The target was the polymerase beta nucleotidyltransferase domain-containing protein of Picosynechococcus sp. PCC 7003, possibly a single domain of it. The site lay along a helix and the loops and strand beside it, and the binder was a 120-residue nanobody. All structures and outcomes here are model predictions, untested by experiment.

Target sequence: MGSSQADTDYFAYWQREKQRRAAIAQQLQQQARAMLPELVSILVTQFQVTRIILFGSLVRGNFDEQSDLDLAVAGLAPQDFFRAYAMVNDHSPFPVDLKPLEAVDDSFRAKVERMGECLYESNHTSGDRRDYH

Starting nanobody: EVQLVESGGGLVQPGGSLRLSCAASGFTISSAYMAWFRQAPGKEREFVAESYIDGGTDYGASVVGRFTMSRDDSKNTVYLQMNSLRAEDTAVYYCAALVIYASGSYPYYWGQGTLVTVSS

Co-folded model of the target and the binder:
Amino acid sequence: MGSSQADTDYFAYWQREKQRRAAIAQQLQQQARAMLPELVSILVTQFQVTRIILFGSLVRGNFDEQSDLDLAVAGLAPQDFFRAYAMVNDHSPFPVDLKPLEAVDDSFRAKVERMGECLYESNHTSGDRRDYH
Amino acid sequence: EVQLVESGGGLVQPGGSLRLSCAASGFTISSAYMAWFRQAPGKEREFVAESYIDGGTDYGASVVGRFTMSRDDSKNTVYLQMNSLRAEDTAVYYCAALVIYASGSYPYYWGQGTLVTVSS
């Protein structure tokens, strides 16, 4: 029984709560990653983007209920930016932050390219690419 | 340096009208794609309208036929005329710009927003 019933009950409660929070965080991260193929497909097939890099909290492993899906994209035509932004947000239960690589500063671009997770690159992507010509 | 300042928000009854303004500084709106978005409490930003550099416009499905976006190049300002307002139009409305520079860069900017409340 340990030192006292109250102390034992407190530690047991804290351990259950820690496990519950970890399970929720893992579920959120799985849900967020499950959306990525659809968002990639939209950006590639409808907006002809040439490269997509995931960055931010989902890559770092601290994605939570208040997190955005952070996507950096190359080859998005300027005239299409707001339409692309709207469409990826319409198809995601999480807010999507869309950053054109051509529009960000050099320091940010270098960090994203070094630390981010590449989801798509036009000359090297195979499985999900469709011929839309 | 670049600023987008929205104004014209307020409280209006259902069925009413309101006109939002977005004054731009630090760039010329003739060199930019201009847009309106809105964000209701607990929701994502939703596309409302876009005005293209070539003069074309586009609207979100929830507002088409009720909202009209326009530009006044002489005042470097865009407008959103909102008619037949409904409770569901209650949101903070944001002006956005994607600015085309001669360098080939096209950075984008958001305003701070203006609150529209549609309530009886």

Numbering runs sequentially along each chain, with no antibody scheme. Every substitution was on the binder, made in the best design so far, the incumbent.

In the first round, the binder with Tyr33→Thr + Tyr106→Leu was predicted to underperform the starting design badly. Tyr33, in CDR1, had rested on target Pro78 and Gln79. Tyr106, in CDR3, had lain against target Pro78, Pro100 and Glu102, hydrogen bonding to Glu102 and the Leu76 backbone. With both rings gone the model found no reliable placement, and either loss could have been responsible.

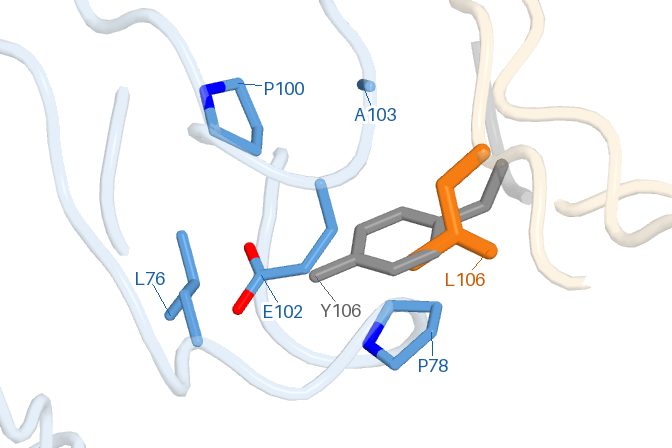
Tyr106→Leu overlaid on the earlier pose near target Leu76, Pro78, Pro100 and Glu102, with the old side chain gray, the new one orange and target residues blue. Dashes in these pictures mark polar contacts in a single prediction; only those that persist from model to model count as bonds in the text.

For predicted binding, Pro107→Gly + Tyr108→His was very harmful. In CDR3, Pro107 had only grazed target Ala103, whereas Tyr108 had covered target Phe81 and Pro100 and hydrogen bonded to Lys99 and the Leu98 backbone. No dependable pose emerged. Histidine offers less nonpolar surface, and glycine may have loosened the loop.

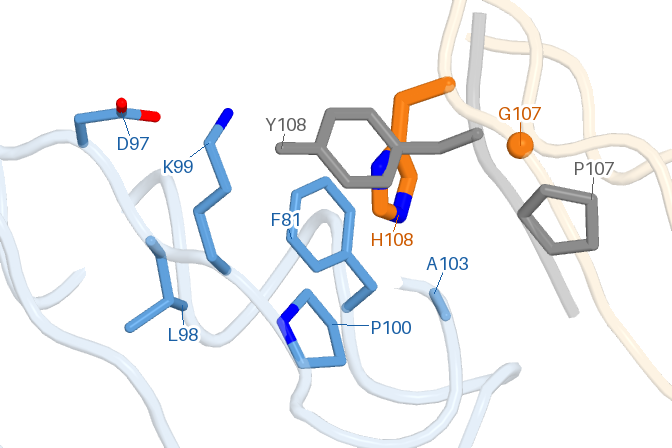
Pro107→Gly + Tyr108→His beside target Phe81, Lys99, Pro100 and Ala103.

Tyr33→Asp sent predicted binding far below the incumbent's. The ring over target Pro78 and Gln79 became a short, charged group, and the pose became uncertain. Made alone, this substitution suggested that the target's proline suited a broad, uncharged partner.

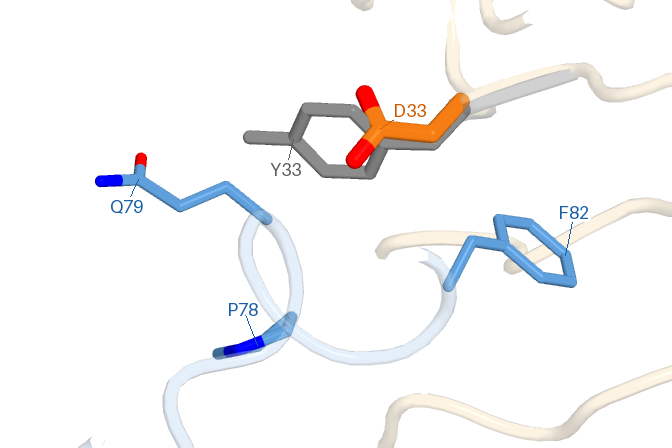
Tyr33→Asp overlaid on the earlier pose near target Pro78 and Gln79.

With Tyr33→Asn + Ala97→Leu included, the binder was expected to fall well short of the incumbent. Asparagine was neutral but still lacked the ring that had met target Pro78 and Gln79. Leucine added bulk at the base of CDR3, where Ala97 had just brushed target Phe82. The complex could not be modelled convincingly, and the effects could not be separated.

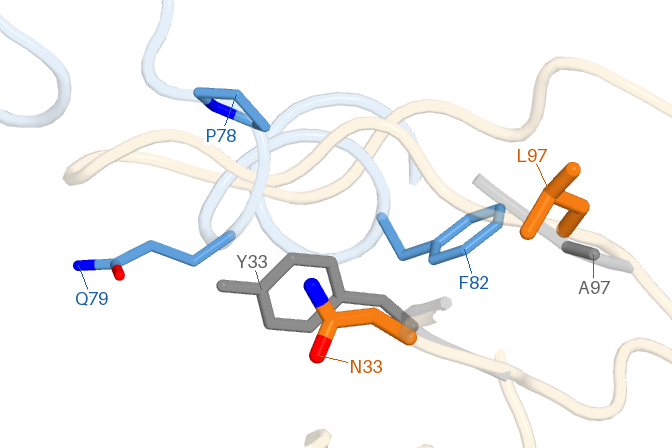
Tyr33→Asn + Ala97→Leu overlaid on the earlier pose near target Pro78, Gln79 and Phe82.

The binder with Tyr33→Trp + Ala96→Ile was predicted to trail the incumbent by a wide margin. Tryptophan kept an aromatic ring for target Pro78 and Gln79, while isoleucine enlarged a CDR3 residue already against target Phe82. No trustworthy pose resulted, and crowding at either spot was plausible.

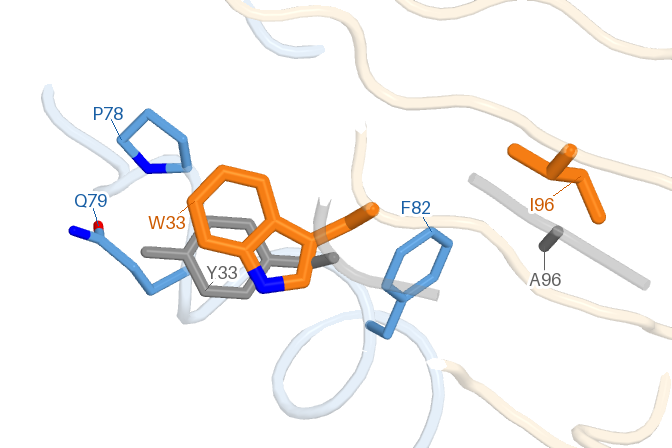
Tyr33→Trp + Ala96→Ile beside target Pro78, Gln79 and Phe82.

Ala96→Leu alone was highly damaging to predicted binding, and it left the binder without a settled position. Alanine's methyl group had touched target Phe82, and a larger side chain probably took up room that the target's ring needed. The same crowding could account for the isoleucine result.

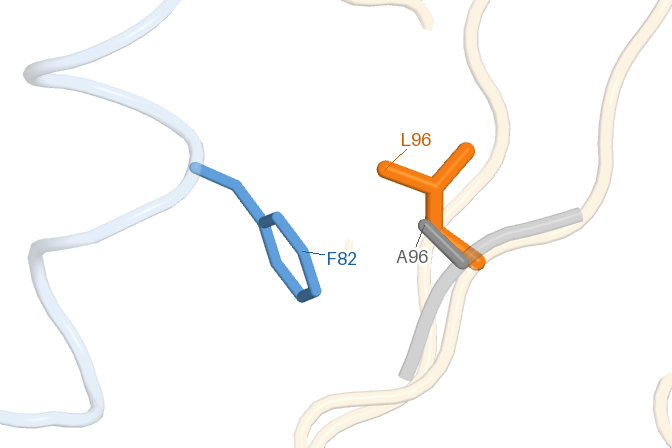
Ala96→Leu next to target Phe82.

Ser105→Lys + Tyr108→Ile raised predicted binding, and the variant became the incumbent. Ile108 gave up the tyrosine's hydrogen bonds but kept its packing on target Phe81 and Pro100 and also reached Phe82. In CDR3, Ser105 had made no lasting contact, and Lys105 only skimmed target Glu102. A better nonpolar fit at 108 was the likelier explanation, though neither substitution was tried alone.

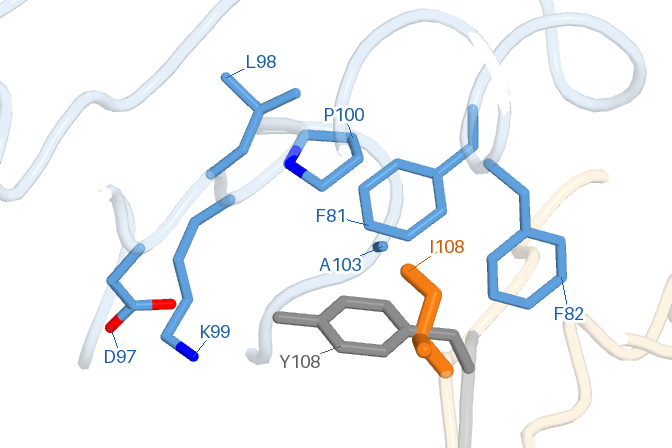
Tyr108→Ile among target Phe81, Phe82, Lys99 and Pro100.

Carrying Ala102→Ser + Ile108→Asp, the binder was expected to do far worse than the incumbent. Its CDR3 residue 102 had no stable contact as either alanine or serine. Asp108 formed a salt bridge with target Lys99 and still touched Phe81, but lost Phe82 and Pro100. The ion pair apparently could not repay the lost packing and the cost of putting a charge beside a nonpolar patch.

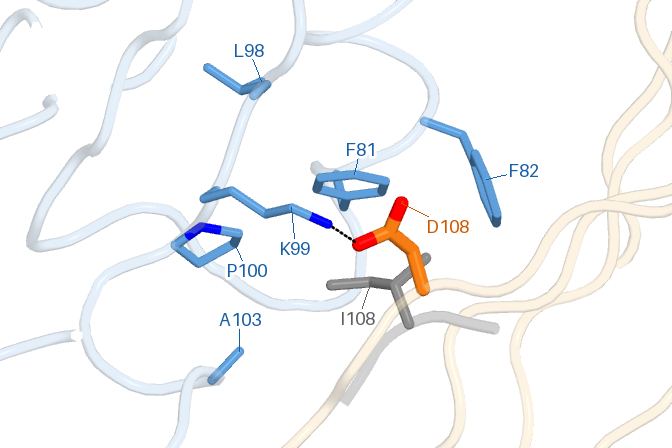
Ile108→Asp among target Phe81, Phe82, Lys99 and Pro100.

The binder with Tyr52→Leu was predicted to underperform the incumbent. Tyr52, in CDR2, had lightly touched target Gln79, and leucine held no consistent contact. The ring may have contributed reach or local support that so faint a contact did not reveal.

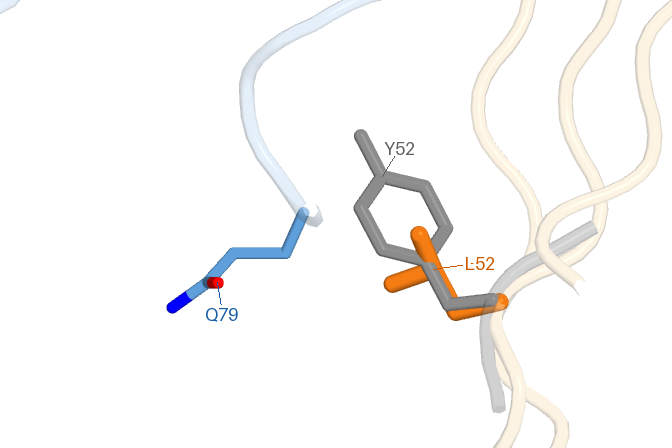
Tyr52→Leu near target Gln79.

For predicted binding, Pro107→Ser was beneficial, and it was carried forward. Serine grazed target Ala103 just as proline had, so the contacts did not explain the gain. A freer backbone may have helped the binder's flanking Tyr106 and Ile108 settle. The result also showed that proline was dispensable here.

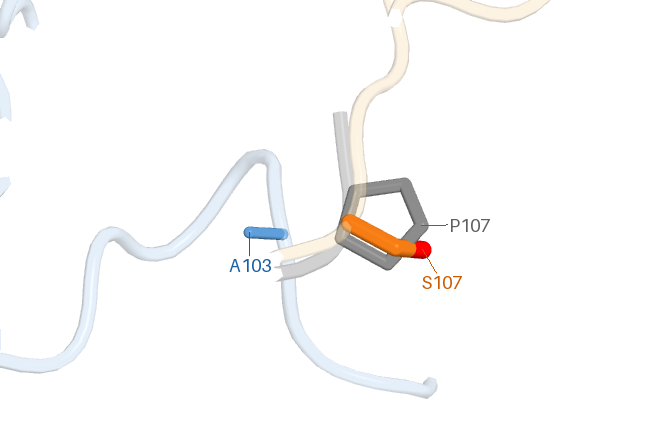
Pro107→Ser near target Ala103.

Leu98→Val + Tyr101→Arg moved predicted binding up, and both joined the incumbent. The binder's Val98, in CDR3, met target Pro78, Phe81 and Phe82 as leucine had, while residue 101 had no persistent contact before or after. Binder Tyr106 gained packing on target Ala77 and a backbone-to-backbone hydrogen bond with Glu102, and Ile108 reached Ala103. Framework Phe37 lost target Ala86. The smaller valine may have let CDR3 sit closer, but the credit could not be divided.

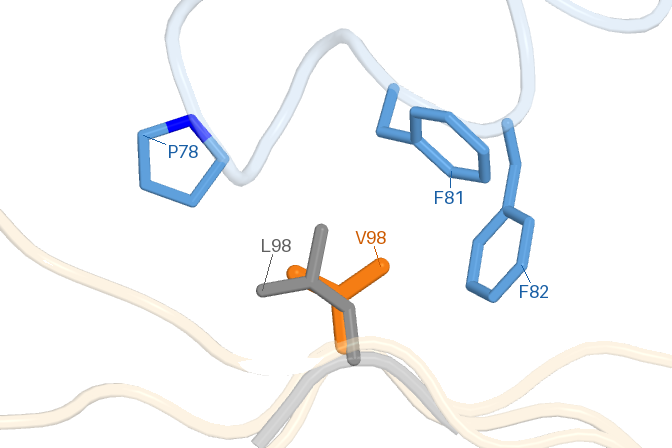
Leu98→Val against target Pro78, Phe81 and Phe82.

With Tyr52→Ile + Tyr106→Asp present, the binder was expected to lag far behind the incumbent. Residue 52 again lost its ring near target Gln79. Aspartate removed the ring spanning target Ala77, Pro78, Pro100, Glu102 and Ala103, and put a negative charge where Glu102 could repel it. No credible pose remained, and both substitutions may have contributed.

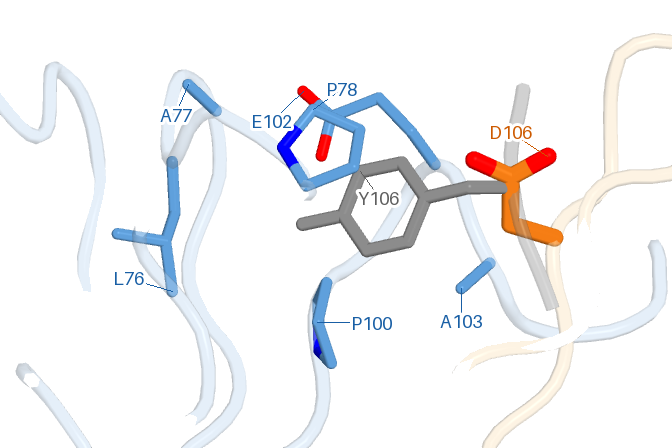
Tyr106→Asp near target Leu76, Pro78, Pro100 and Glu102.

The binder with Glu50→Gln + Tyr52→Phe was predicted to match the incumbent, which stayed in place. In CDR2, Gln50 packed on target Phe82 as glutamate had, and Phe52 leaned more fully on Gln79. Binder Phe47 picked up target Phe82 and Arg83, and binder Asp58 formed a salt bridge with Arg83, without net benefit. Neither the charge at 50 nor the hydroxyl at 52 appeared essential.

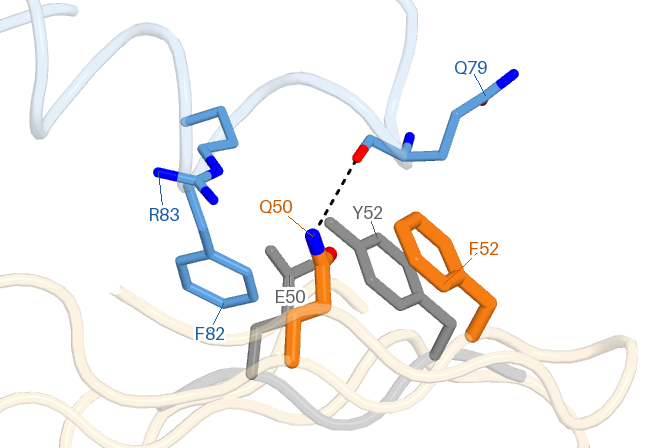
Glu50→Gln + Tyr52→Phe beside target Gln79, Phe82 and Arg83.

Ala97→Trp + Val98→Tyr was severely harmful to predicted binding. Ala97 had barely reached target Phe82, and Val98 had fitted against Pro78, Phe81 and Phe82. Large rings probably overfilled this space or distorted the base of CDR3, and the model could not place the binder with confidence.

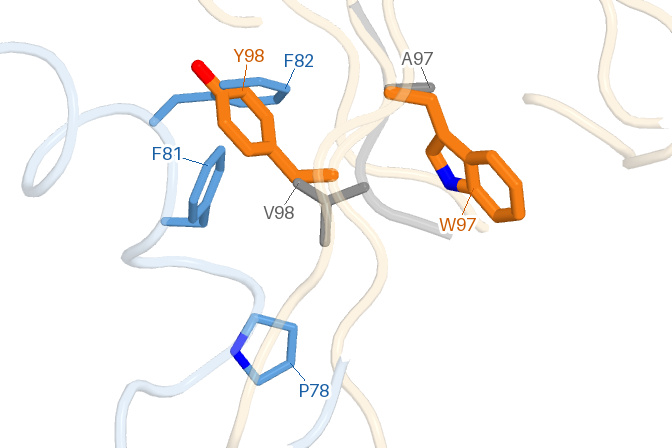
Ala97→Trp + Val98→Tyr overlaid on the earlier pose near target Pro78, Phe81 and Phe82.

Glu50→Phe brought predicted binding down. The new ring packed on target Phe82, as glutamate had, and framework Trp110 now touched that residue too. However, framework Glu44 came close to the like-charged target Asp90. The extra bulk may have nudged the binder into a less favorable position.

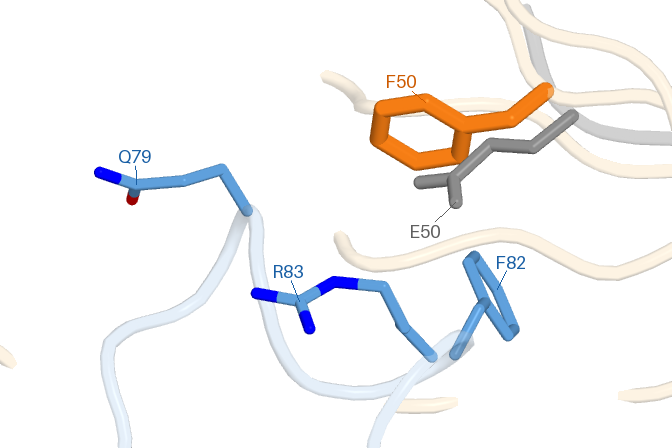
Glu50→Phe beside target Gln79, Phe82 and Arg83.

With Gly104→Lys + Tyr106→Phe included, the binder was expected to track the incumbent closely, and neither substitution was kept. In CDR3, Lys104 only skimmed target Glu102, as glycine had. Phe106 lost the hydrogen bond to target Leu76 and the contact with Ala77, but retained packing on Pro78, Pro100, Glu102 and Ala103 and the backbone bond to Glu102. The ring thus seemed to matter more than its hydroxyl.

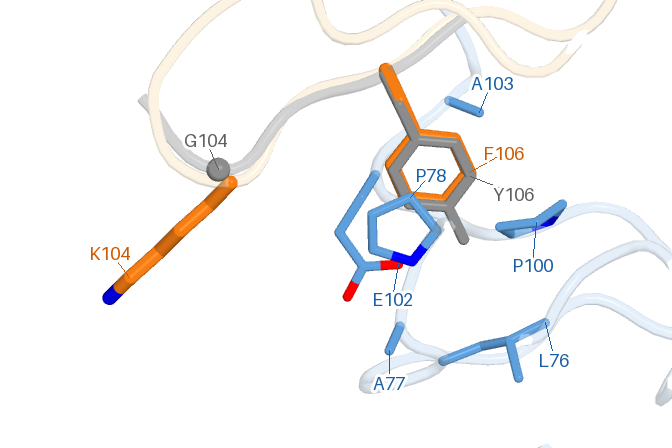
Gly104→Lys + Tyr106→Phe near target Leu76, Pro78, Pro100 and Glu102.

The binder with Ala35→Leu + Tyr106→Val was predicted to underperform the incumbent heavily. Ala35, in CDR1, had sat against target Phe82, where leucine may have been too large. Valine was probably too short to span target Pro78, Pro100 and Glu102 as tyrosine had. Either could explain the absence of a reliable pose.

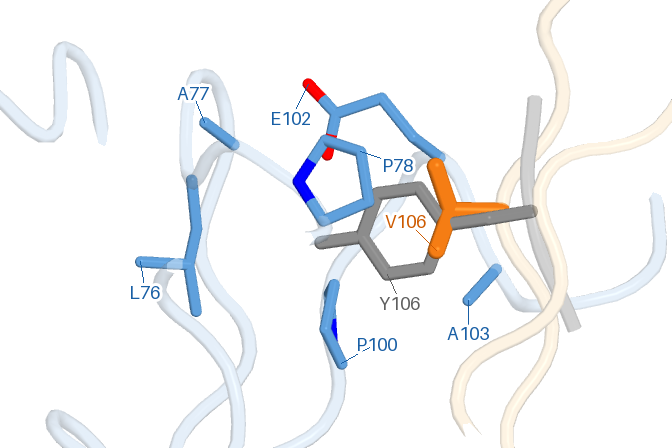
Tyr106→Val overlaid on the earlier pose near target Leu76, Pro78, Pro100 and Glu102.

The best design overall carried Leu98→Val + Tyr101→Arg + Ser105→Lys + Pro107→Ser + Tyr108→Ile, all in CDR3. It was predicted to bind far better than the start, with a confidently modelled interface, although its Lys105 lay near the like-charged target Arg109.

Final nanobody: EVQLVESGGGLVQPGGSLRLSCAASGFTISSAYMAWFRQAPGKEREFVAESYIDGGTDYGASVVGRFTMSRDDSKNTVYLQMNSLRAEDTAVYYCAAVVIRASGKYSIYWGQGTLVTVSS

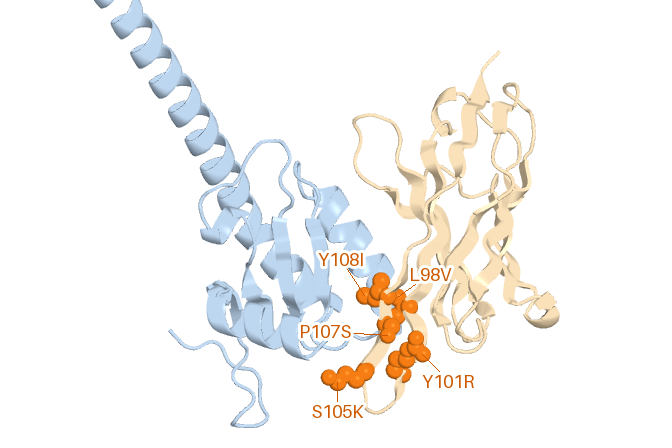
The whole final complex, with the target pale blue, the binder pale orange and side chains that differ from the start as orange spheres.

The predictions favored a close, largely nonpolar fit around target Pro78, Phe81, Phe82 and Pro100. On the binder, that meant alanine at 96 and probably at 35 and 97, leaving room for target Phe82, with compact hydrophobic residues such as Val98 and Ile108 alongside. Aromatic rings were favored at the edges: tyrosine at 33 over target Pro78 and Gln79, and tyrosine or phenylalanine at 52 and 106. Serine was preferred to proline at 107, and glutamate or glutamine suited 50. Binder Phe37 and Trp110 covered target Tyr85, and Ile100 met Pro78, but these were never varied. The predictions argued against added bulk around target Phe82, against removing the edge rings, and against trading nonpolar packing for aspartate, even where it gained a salt bridge.